Design review: a nanobody against YcfA-like protein

The target is YcfA-like protein, from bacteria; the sequence may be one domain of it.

Target sequence: MTKIDKLIARLLAKPKDLTFDELVAIFKSFGFEVGNKGKTSGSRVEFYSEELDISFYTHKPHPSSIVKSYVIKEVIVFLKEKELL

Starting nanobody, numbered straight along the chain: QVQLVESGGGLVQAGGSLRLSCAASGSLSEIILMGWYRQAPGKQRELVAVITSNGRRFYADSVEGRSTISSDNAKNTVYLQLSSLKPEDTAVYYCNADATDPNGRGELYDYWGQGTQVTVSS

Backbone model:
Amino acid sequence: MTKIDKLIARLLAKPKDLTFDELVAIFKSFGFEVGNKGKTSGSRVEFYSEELDISFYTHKPHPSSIVKSYVIKEVIVFLKEKELL
Amino acid sequence: QVQLVESGGGLVQAGGSLRLSCAASGSLSEIILMGWYRQAPGKQRELVAVITSNGRRFYADSVEGRSTISSDNAKNTVYLQLSSLKPEDTAVYYCNADATDPNGRGELYDYWGQGTQVTVSS
Repeated sequence: MTKIDKLIARLLAKPKDLTFDELVAIFKSFGFEVGNKGKTSGSRVEFYSEELDISFYTHKPHPSSIVKSYVIKEVIVFLKEKELL
Repeated sequence: QVQLVESGGGLVQAGGSLRLSCAASGSLSEIILMGWYRQAPGKQRELVAVITSNGRRFYADSVEGRSTISSDNAKNTVYLQLSSLKPEDTAVYYCNADATDPNGRGELYDYWGQGTQVTVSS
């Protein structure tokens, strides 16, 4: 398996220590771009796929870099609903 | 609700092979992915292999090249073929399924079998 396949496997195991950078790498592997939206959205993040014209919205985890469990579950459901899993 | 039943565990000599099966029943239309985890004595449960609904397969480093996950969607069954077994592979192997609750749209639930023991003797 590739390095990114190992990251996806980590996501699917619903880890307690997935970092936001790992989440970004996972979304990029599915063809998403990452950016902030809005004037005061320092923590708000959009993962956008131009090819599919779909978005996933979340916030950077704070104060740690660790993605919360509910976000991991939402990402898994989102990827399945968009037929990327 | 989803029910999972594992089979195929047992005692095998190092270098041997086993095939584990997991049959799923119940509300199967909402299953997103199925997989295998294992737990050795004194260790946390760890991922072994996962297969997604679109057929992508993922393996832990410890079993990569020695394991194959596959599915038979007609039978709602997932298989784990283990080969070149080592004493370190000794564990209880659990089938897992992640599914959305038909009554709770968008929520992800995981379901677990009761486990099947794999023992690899040297």

Every structure here, and every change in binding, comes from a computer model judging predicted interfaces; nothing was measured.

1. The first design is L33Y+N54W. L33, in CDR1, makes only slight contact with the target's L12 and I76. N54, in CDR2, hydrogen-bonds through its side chain to the backbone of the target's L85 and packs against that residue. Carrying L33Y+N54W, the binder is predicted to interact far more weakly than the starting design, which stays the running best. Neither new side chain settles into a reliable predicted position. Both are bulky aromatics, and one or both may be too large for the space; the pair can't be separated.

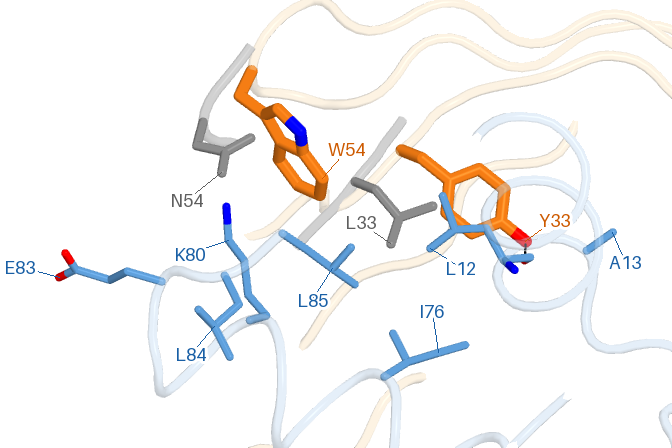
Close-up of L33Y and N54W, with the old side chains in gray, the new ones in orange and the target's L12, A13, I76, K80, E83, L84 and L85 in blue. Here and below, any dashes link polar atoms that lie close in one sampled model; some don't hold up in repeat predictions, and the text doesn't count them.

2. Next comes I32W+N54E. I32, in CDR1, packs against the target's V77 and K80, while N54 holds the L85 contacts just described. I32W+N54E likely disfavors complex formation, by a large predicted margin, and is dropped. The model again finds no dependable placement for either residue. W32 is much larger than isoleucine, and E54 brings negative charge to a target tail that includes E83. Either could be the trouble.

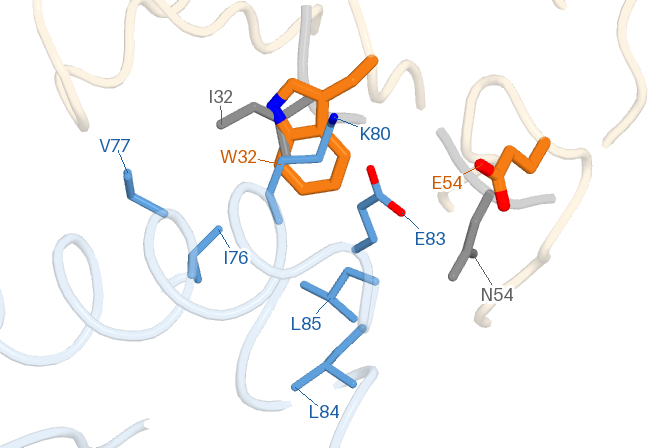
Close-up of I32W and N54E beside the target's I76, V77, K80, E83, L84 and L85.

3. L33A is tried alone, trimming the CDR1 leucine that lightly touches the target's L12 and I76. Scored L33A. Verdict: a large predicted loss, so the running best stands. The interface can no longer be placed with confidence. Alanine offers less greasy surface, which may contribute, but contacts this slight don't explain so large a drop.

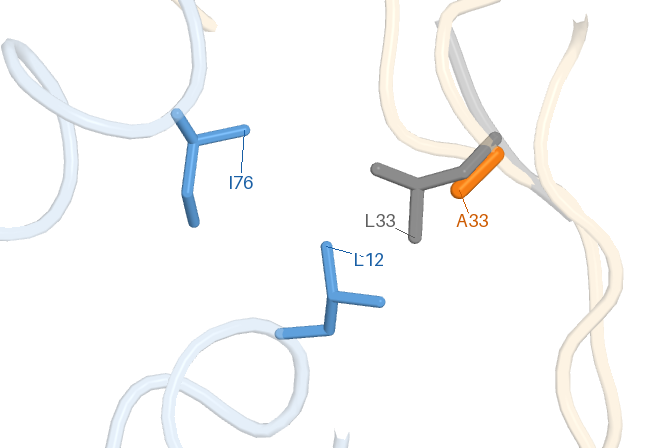
Close-up of L33A beside the target's L12 and I76.

4. This design pairs I32Q with G106Y. I32 packs against the target's V77 and K80; G106, in CDR3, just grazes V77. As a variant of the running best, I32Q+G106Y is modelled as a much weaker binder of the target, and is not kept. Neither new residue has a trustworthy position. Glutamine puts a polar group where a greasy side chain met V77, a plausible cost, though the added bulk of Y106 could equally be to blame.

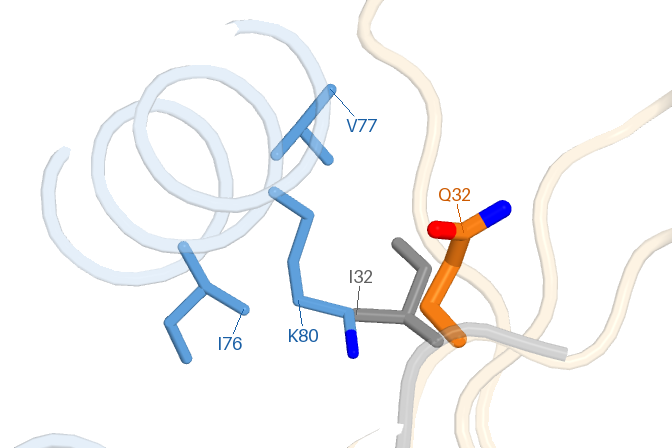
Close-up of I32Q beside the target's I76, V77 and K80.

5. N54L+F58L changes two CDR2 positions. N54 has its hydrogen bond and packing at L85; F58 packs against the target's M1, D5, I8, A9 and L12. Here N54L+F58L is examined. Binding to the target is predicted to be about unaffected by it, and the running best stays. L54 now packs on L84 and L85, and L58 keeps all of F58's partners except L12, which the binder's L33 picks up. The binder's D61 stops packing on K6. Greasy contact from the two leucines may offset the lost hydrogen bond.

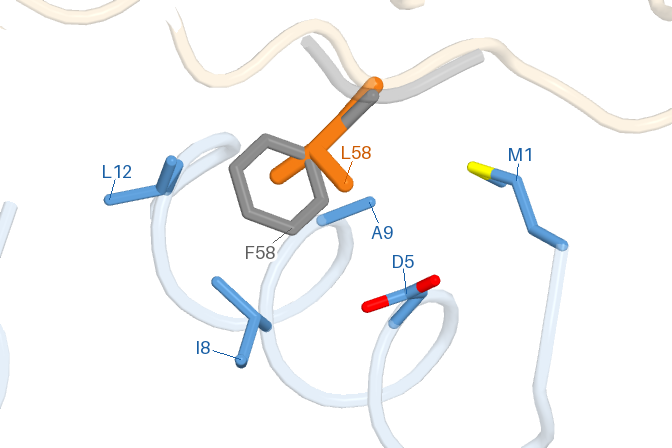
Close-up of F58L beside the target's M1, D5, I8, A9 and L12.

6. D110E lengthens an acidic side chain in CDR3 that only just reaches the target's K14. D110E vs. the running best: predicted stronger, so E110 is carried forward. E110 packs against K14, and the binder's L33 now packs on L12. With the negative charge unchanged, the extra reach toward a lysine is the likely benefit.

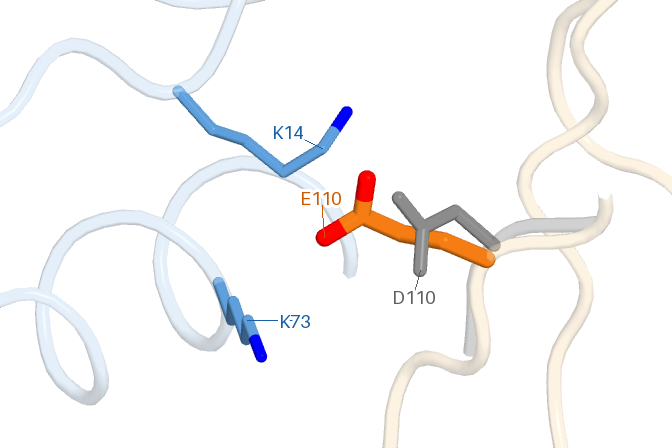
Close-up of D110E beside the target's K14 and K73.

7. F58I returns to the CDR2 phenylalanine, which still packs against the target's M1, D5, I8, A9 and L12. Carrying F58I, the binder is predicted to interact with the target far more weakly than the running best does, so F58 stays. I58 keeps D5, I8 and A9 but loses M1 and L12. Elsewhere, the binder's Y37 hydrogen-bonds to the backbone of L12, L47 packs on L12 and R56 on I8, while D61 loses its salt bridge with K6. The smaller side chain probably covers too little greasy surface here.

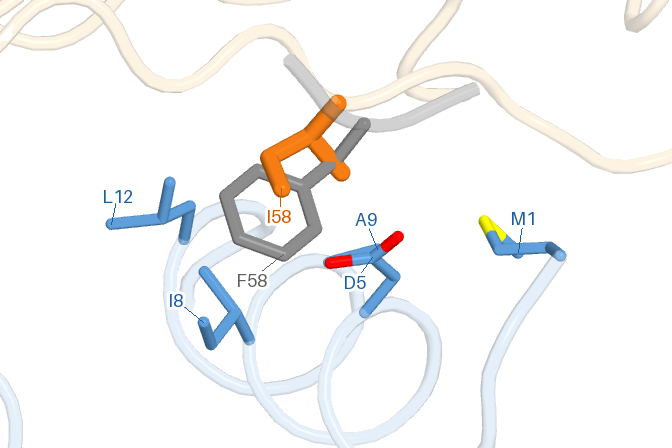
Close-up of F58I beside the target's M1, D5, I8, A9 and L12.

8. Three swaps come together: T52V+D101L+E110D. T52, in CDR2, packs on the target's L85; D101, in CDR3, has no lasting contact; E110 packs on K14. T52V+D101L+E110D likely disfavors complex formation, with a large predicted drop, and is set aside. V52 still packs on L85 and L101 still touches nothing steadily, but D110 falls back to grazing K14, and the binder's S53 stops packing on K80. The shorter acid's lost reach may matter, though the trio leaves this unproven.

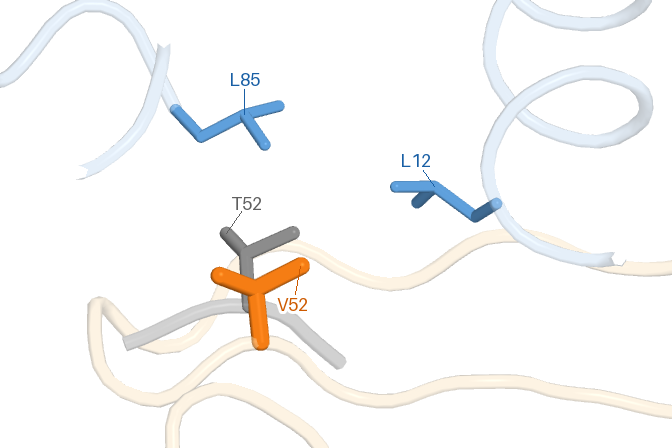
Close-up of T52V beside the target's L12 and L85.

9. Y59F removes the hydroxyl from a CDR2 tyrosine that lightly touches the target's M1. Scored Y59F. Verdict: neutral, as predicted binding is about the same, and Y59 is retained. F59 touches M1 just as lightly, and the binder's I32 adds packing on I76. The ring remains, and the hydroxyl seems to do little for binding.

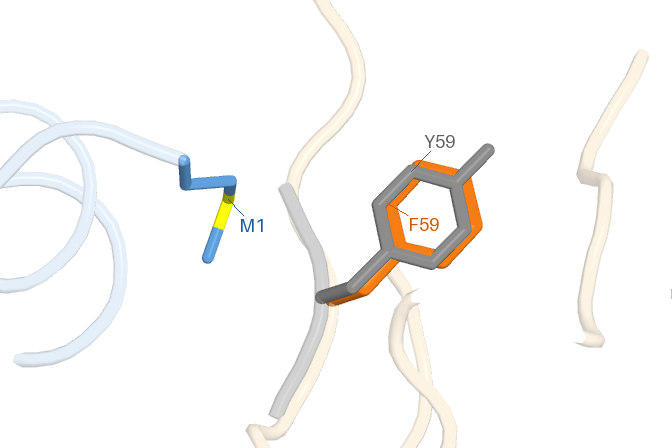
Close-up of Y59F beside the target's M1.

10. L108E replaces a CDR3 leucine that packs against the target's K73, I76 and V77. As a variant of the running best, L108E is expected to be a much weaker binder of the target, and L108 stays. No reliable pose emerges for E108. A charged group is a poor match for greasy I76 and V77, and nearby K73 evidently doesn't make up for it in the model.

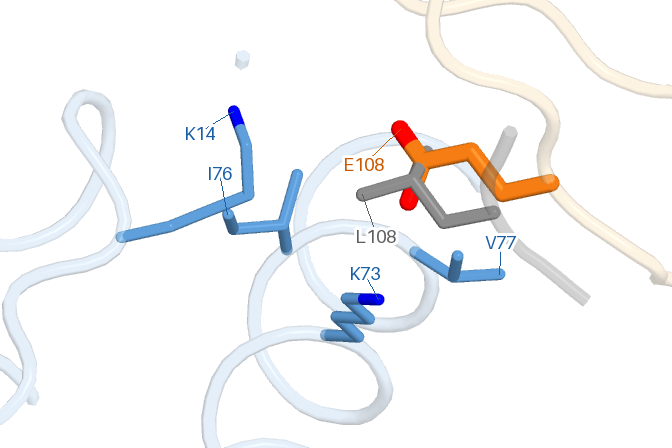
Close-up of L108E, laid onto the earlier design's pose, beside the target's K14, K73, I76 and V77.

11. L33A comes back, now with G106M. In the running best L33 packs on the target's L12, and G106 grazes V77. Here L33A+G106M is examined. Binding to the target is predicted to be enhanced by it, and both swaps are carried forward. A33 has no steady contact, but M106 packs on V77 and the binder's I32 adds I76. S53 trades its packing on K80 for a hydrogen bond to it. M106 may repay the greasy contact lost at 33, but it was never tested alone.

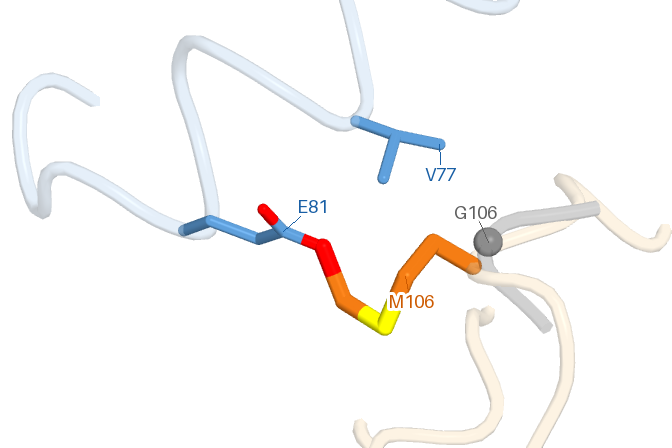
Close-up of G106M beside the target's V77 and E81.

12. S53A strips the hydroxyl from a CDR2 serine whose side chain hydrogen-bonds to the target's K80 and to the backbone of L85. S53A vs. the running best: predicted equivalent, so S53 remains for now. A53 has neither hydrogen bond but packs on K80. Those polar contacts seem to add little here that simple packing can't replace.

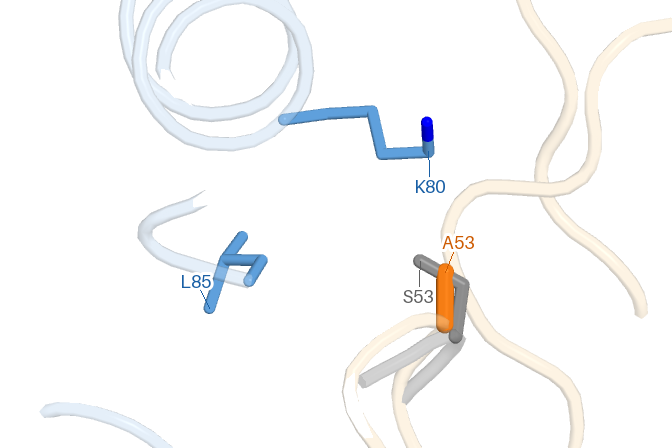
Close-up of S53A beside the target's K80 and L85.

13. F58D puts an acid in place of the phenylalanine packed among the target's M1, D5, I8, A9 and L12. Carrying F58D, the binder is predicted to interact far more weakly than the running best, which is unchanged. D58 has no dependable position. A negative charge suits neither the greasy neighbors nor the acidic D5.

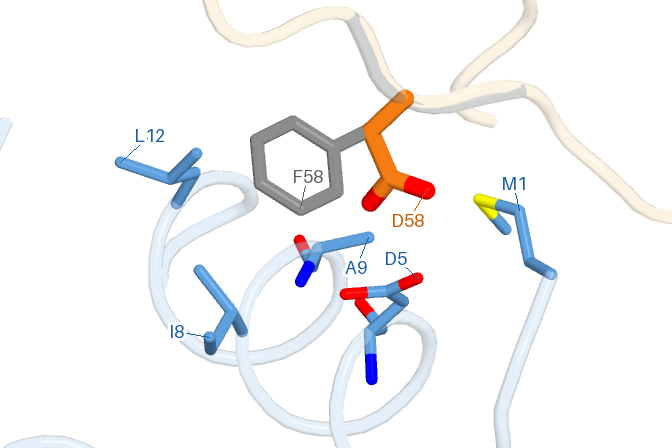
Close-up of F58D, laid onto the earlier design's pose, beside the target's M1, D5, I8, A9 and L12.

14. S53A+F58I+M106K combines two swaps seen before with a new one. S53 hydrogen-bonds to the target's K80 and the backbone of L85, F58 packs on M1, D5, I8, A9 and L12, and M106 packs on V77. S53A+F58I+M106K likely favors complex formation, a plain predicted gain, and all three are carried forward. A53 packs on K80, I58 keeps M1, D5 and I8, and K106 lightly touches V77 and E81. The binder's A33 and V50 now pack on L12, and N54 hydrogen-bonds to the backbone of E83. In exchange, Y37 loses A13, D61 its salt bridge with K6 and E110 its salt bridge with K73. K106 may benefit from the opposite charge of E81, but the gain can't be assigned to one swap.

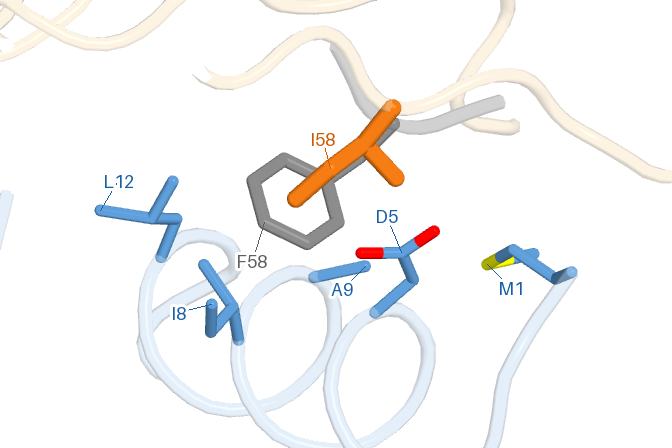
Close-up of F58I beside the target's M1, D5, I8, A9 and L12.

15. N103D+R105P alters two CDR3 residues, neither in steady contact with the target. Scored N103D+R105P. Verdict: neutral, with predicted binding about the same, and the running best stands. D103 and P105 make no steady contact either, which fits the lack of effect.

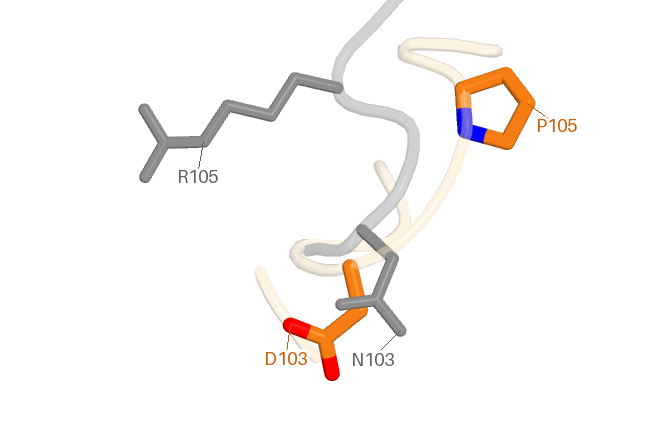
Close-up of N103D and R105P, with no target residue near enough to draw.

16. S29F+D101L+E107R spans CDR1 and CDR3. S29 and D101 have no lasting target contact, and E107 only brushes V77. As a variant of the running best, S29F+D101L+E107R is predicted to be an about equally effective binder of the target, and is not adopted. The contacts don't change, even with charge reversed at 107, so these sites probably sit at the margin of the interface.

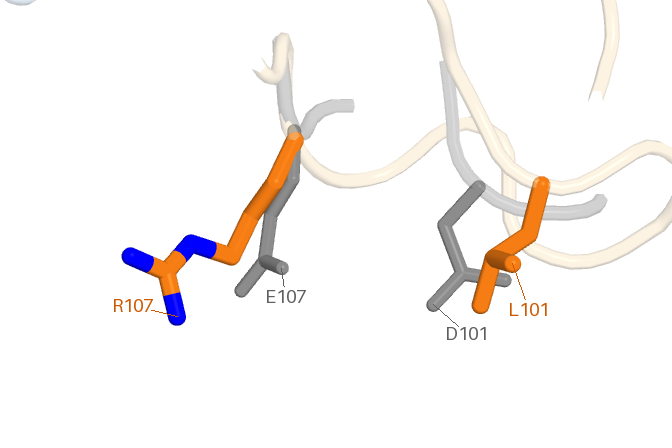
Close-up of D101L and E107R, with no target residue near enough to draw.

17. D98E lengthens the CDR3 acid that forms a salt bridge with the target's K14. Here D98E is examined. Binding to the target is predicted to be greatly diminished by it, so D98 stays. E98 keeps the salt bridge and adds packing on L12; the binder's I32 gains L85 and K106 packs on V77. But L108 loses V77, and E110 stops packing on K14. The longer side chain may crowd its neighbors, though these contacts don't fully explain so large a loss.

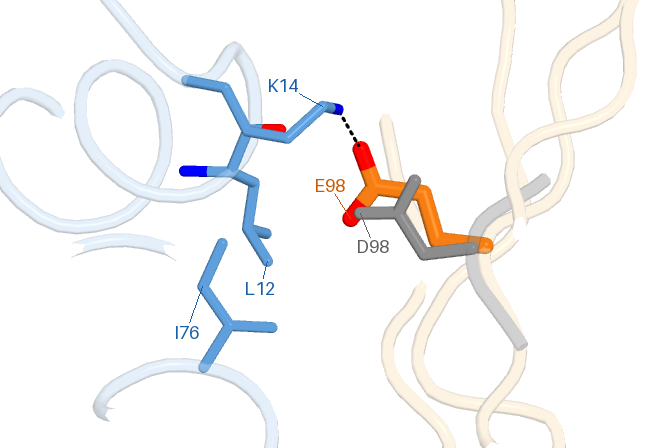
Close-up of D98E beside the target's L12, K14 and I76.

18. R57A removes a CDR2 arginine that barely touches the target's D5. R57A vs. the running best: predicted about equivalent, and R57 is kept. A57 has no steady contact. The binder's R56 already forms a salt bridge with D5, so R57's charge is probably dispensable.

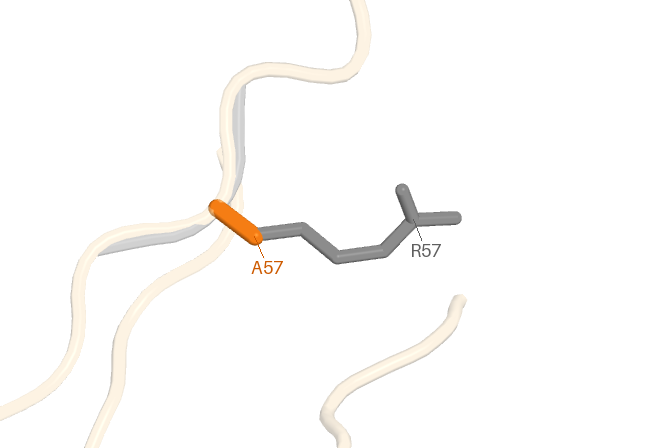
Close-up of R57A, with no target residue near enough to draw.

The overall best is the design from paragraph 14. It carries L33A, S53A, F58I, G106K and D110E, and is predicted to bind far more strongly than the start.

Final nanobody: QVQLVESGGGLVQAGGSLRLSCAASGSLSEIIAMGWYRQAPGKQRELVAVITANGRRIYADSVEGRSTISSDNAKNTVYLQLSSLKPEDTAVYYCNADATDPNGRKELYEYWGQGTQVTVSS

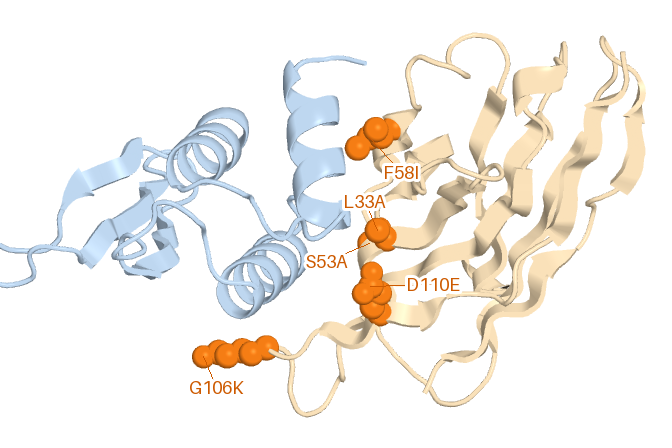
The whole final complex, with the target in pale blue, the binder in pale orange and the side chains that differ from the start as orange spheres.

What this target wants from a binder, as far as the predictions go, is a greasy core with well-placed charges around it. They favor leucine at 108, against K73, I76 and V77, and a greasy side chain at 32; the polar or bulky replacements at 32 failed, but only in company. Position 58 also needs a greasy side chain, over M1, D5 and I8. Phenylalanine and isoleucine can each serve there, but isoleucine failed in an earlier background, and aspartate failed outright.

Around K14, the predictions favor aspartate at 98 and glutamate at 110: acids of particular lengths, not just any acid. R56 pairs with D5, and D61 and E64 hydrogen-bond to the backbone of M1, so all three look worth keeping, though none was varied. At 54, asparagine reaches the backbone of the target's tail; leucine was tolerated alongside F58L, while tryptophan and glutamate appeared only in failed pairs.

Alanine at 33 depends on its surroundings, having failed alone and succeeded beside a new residue at 106. Alanine is tolerated at 53 and 57, and phenylalanine at 59. Above all, avoid putting acids into the greasy core, and retest a swap when its neighbors change.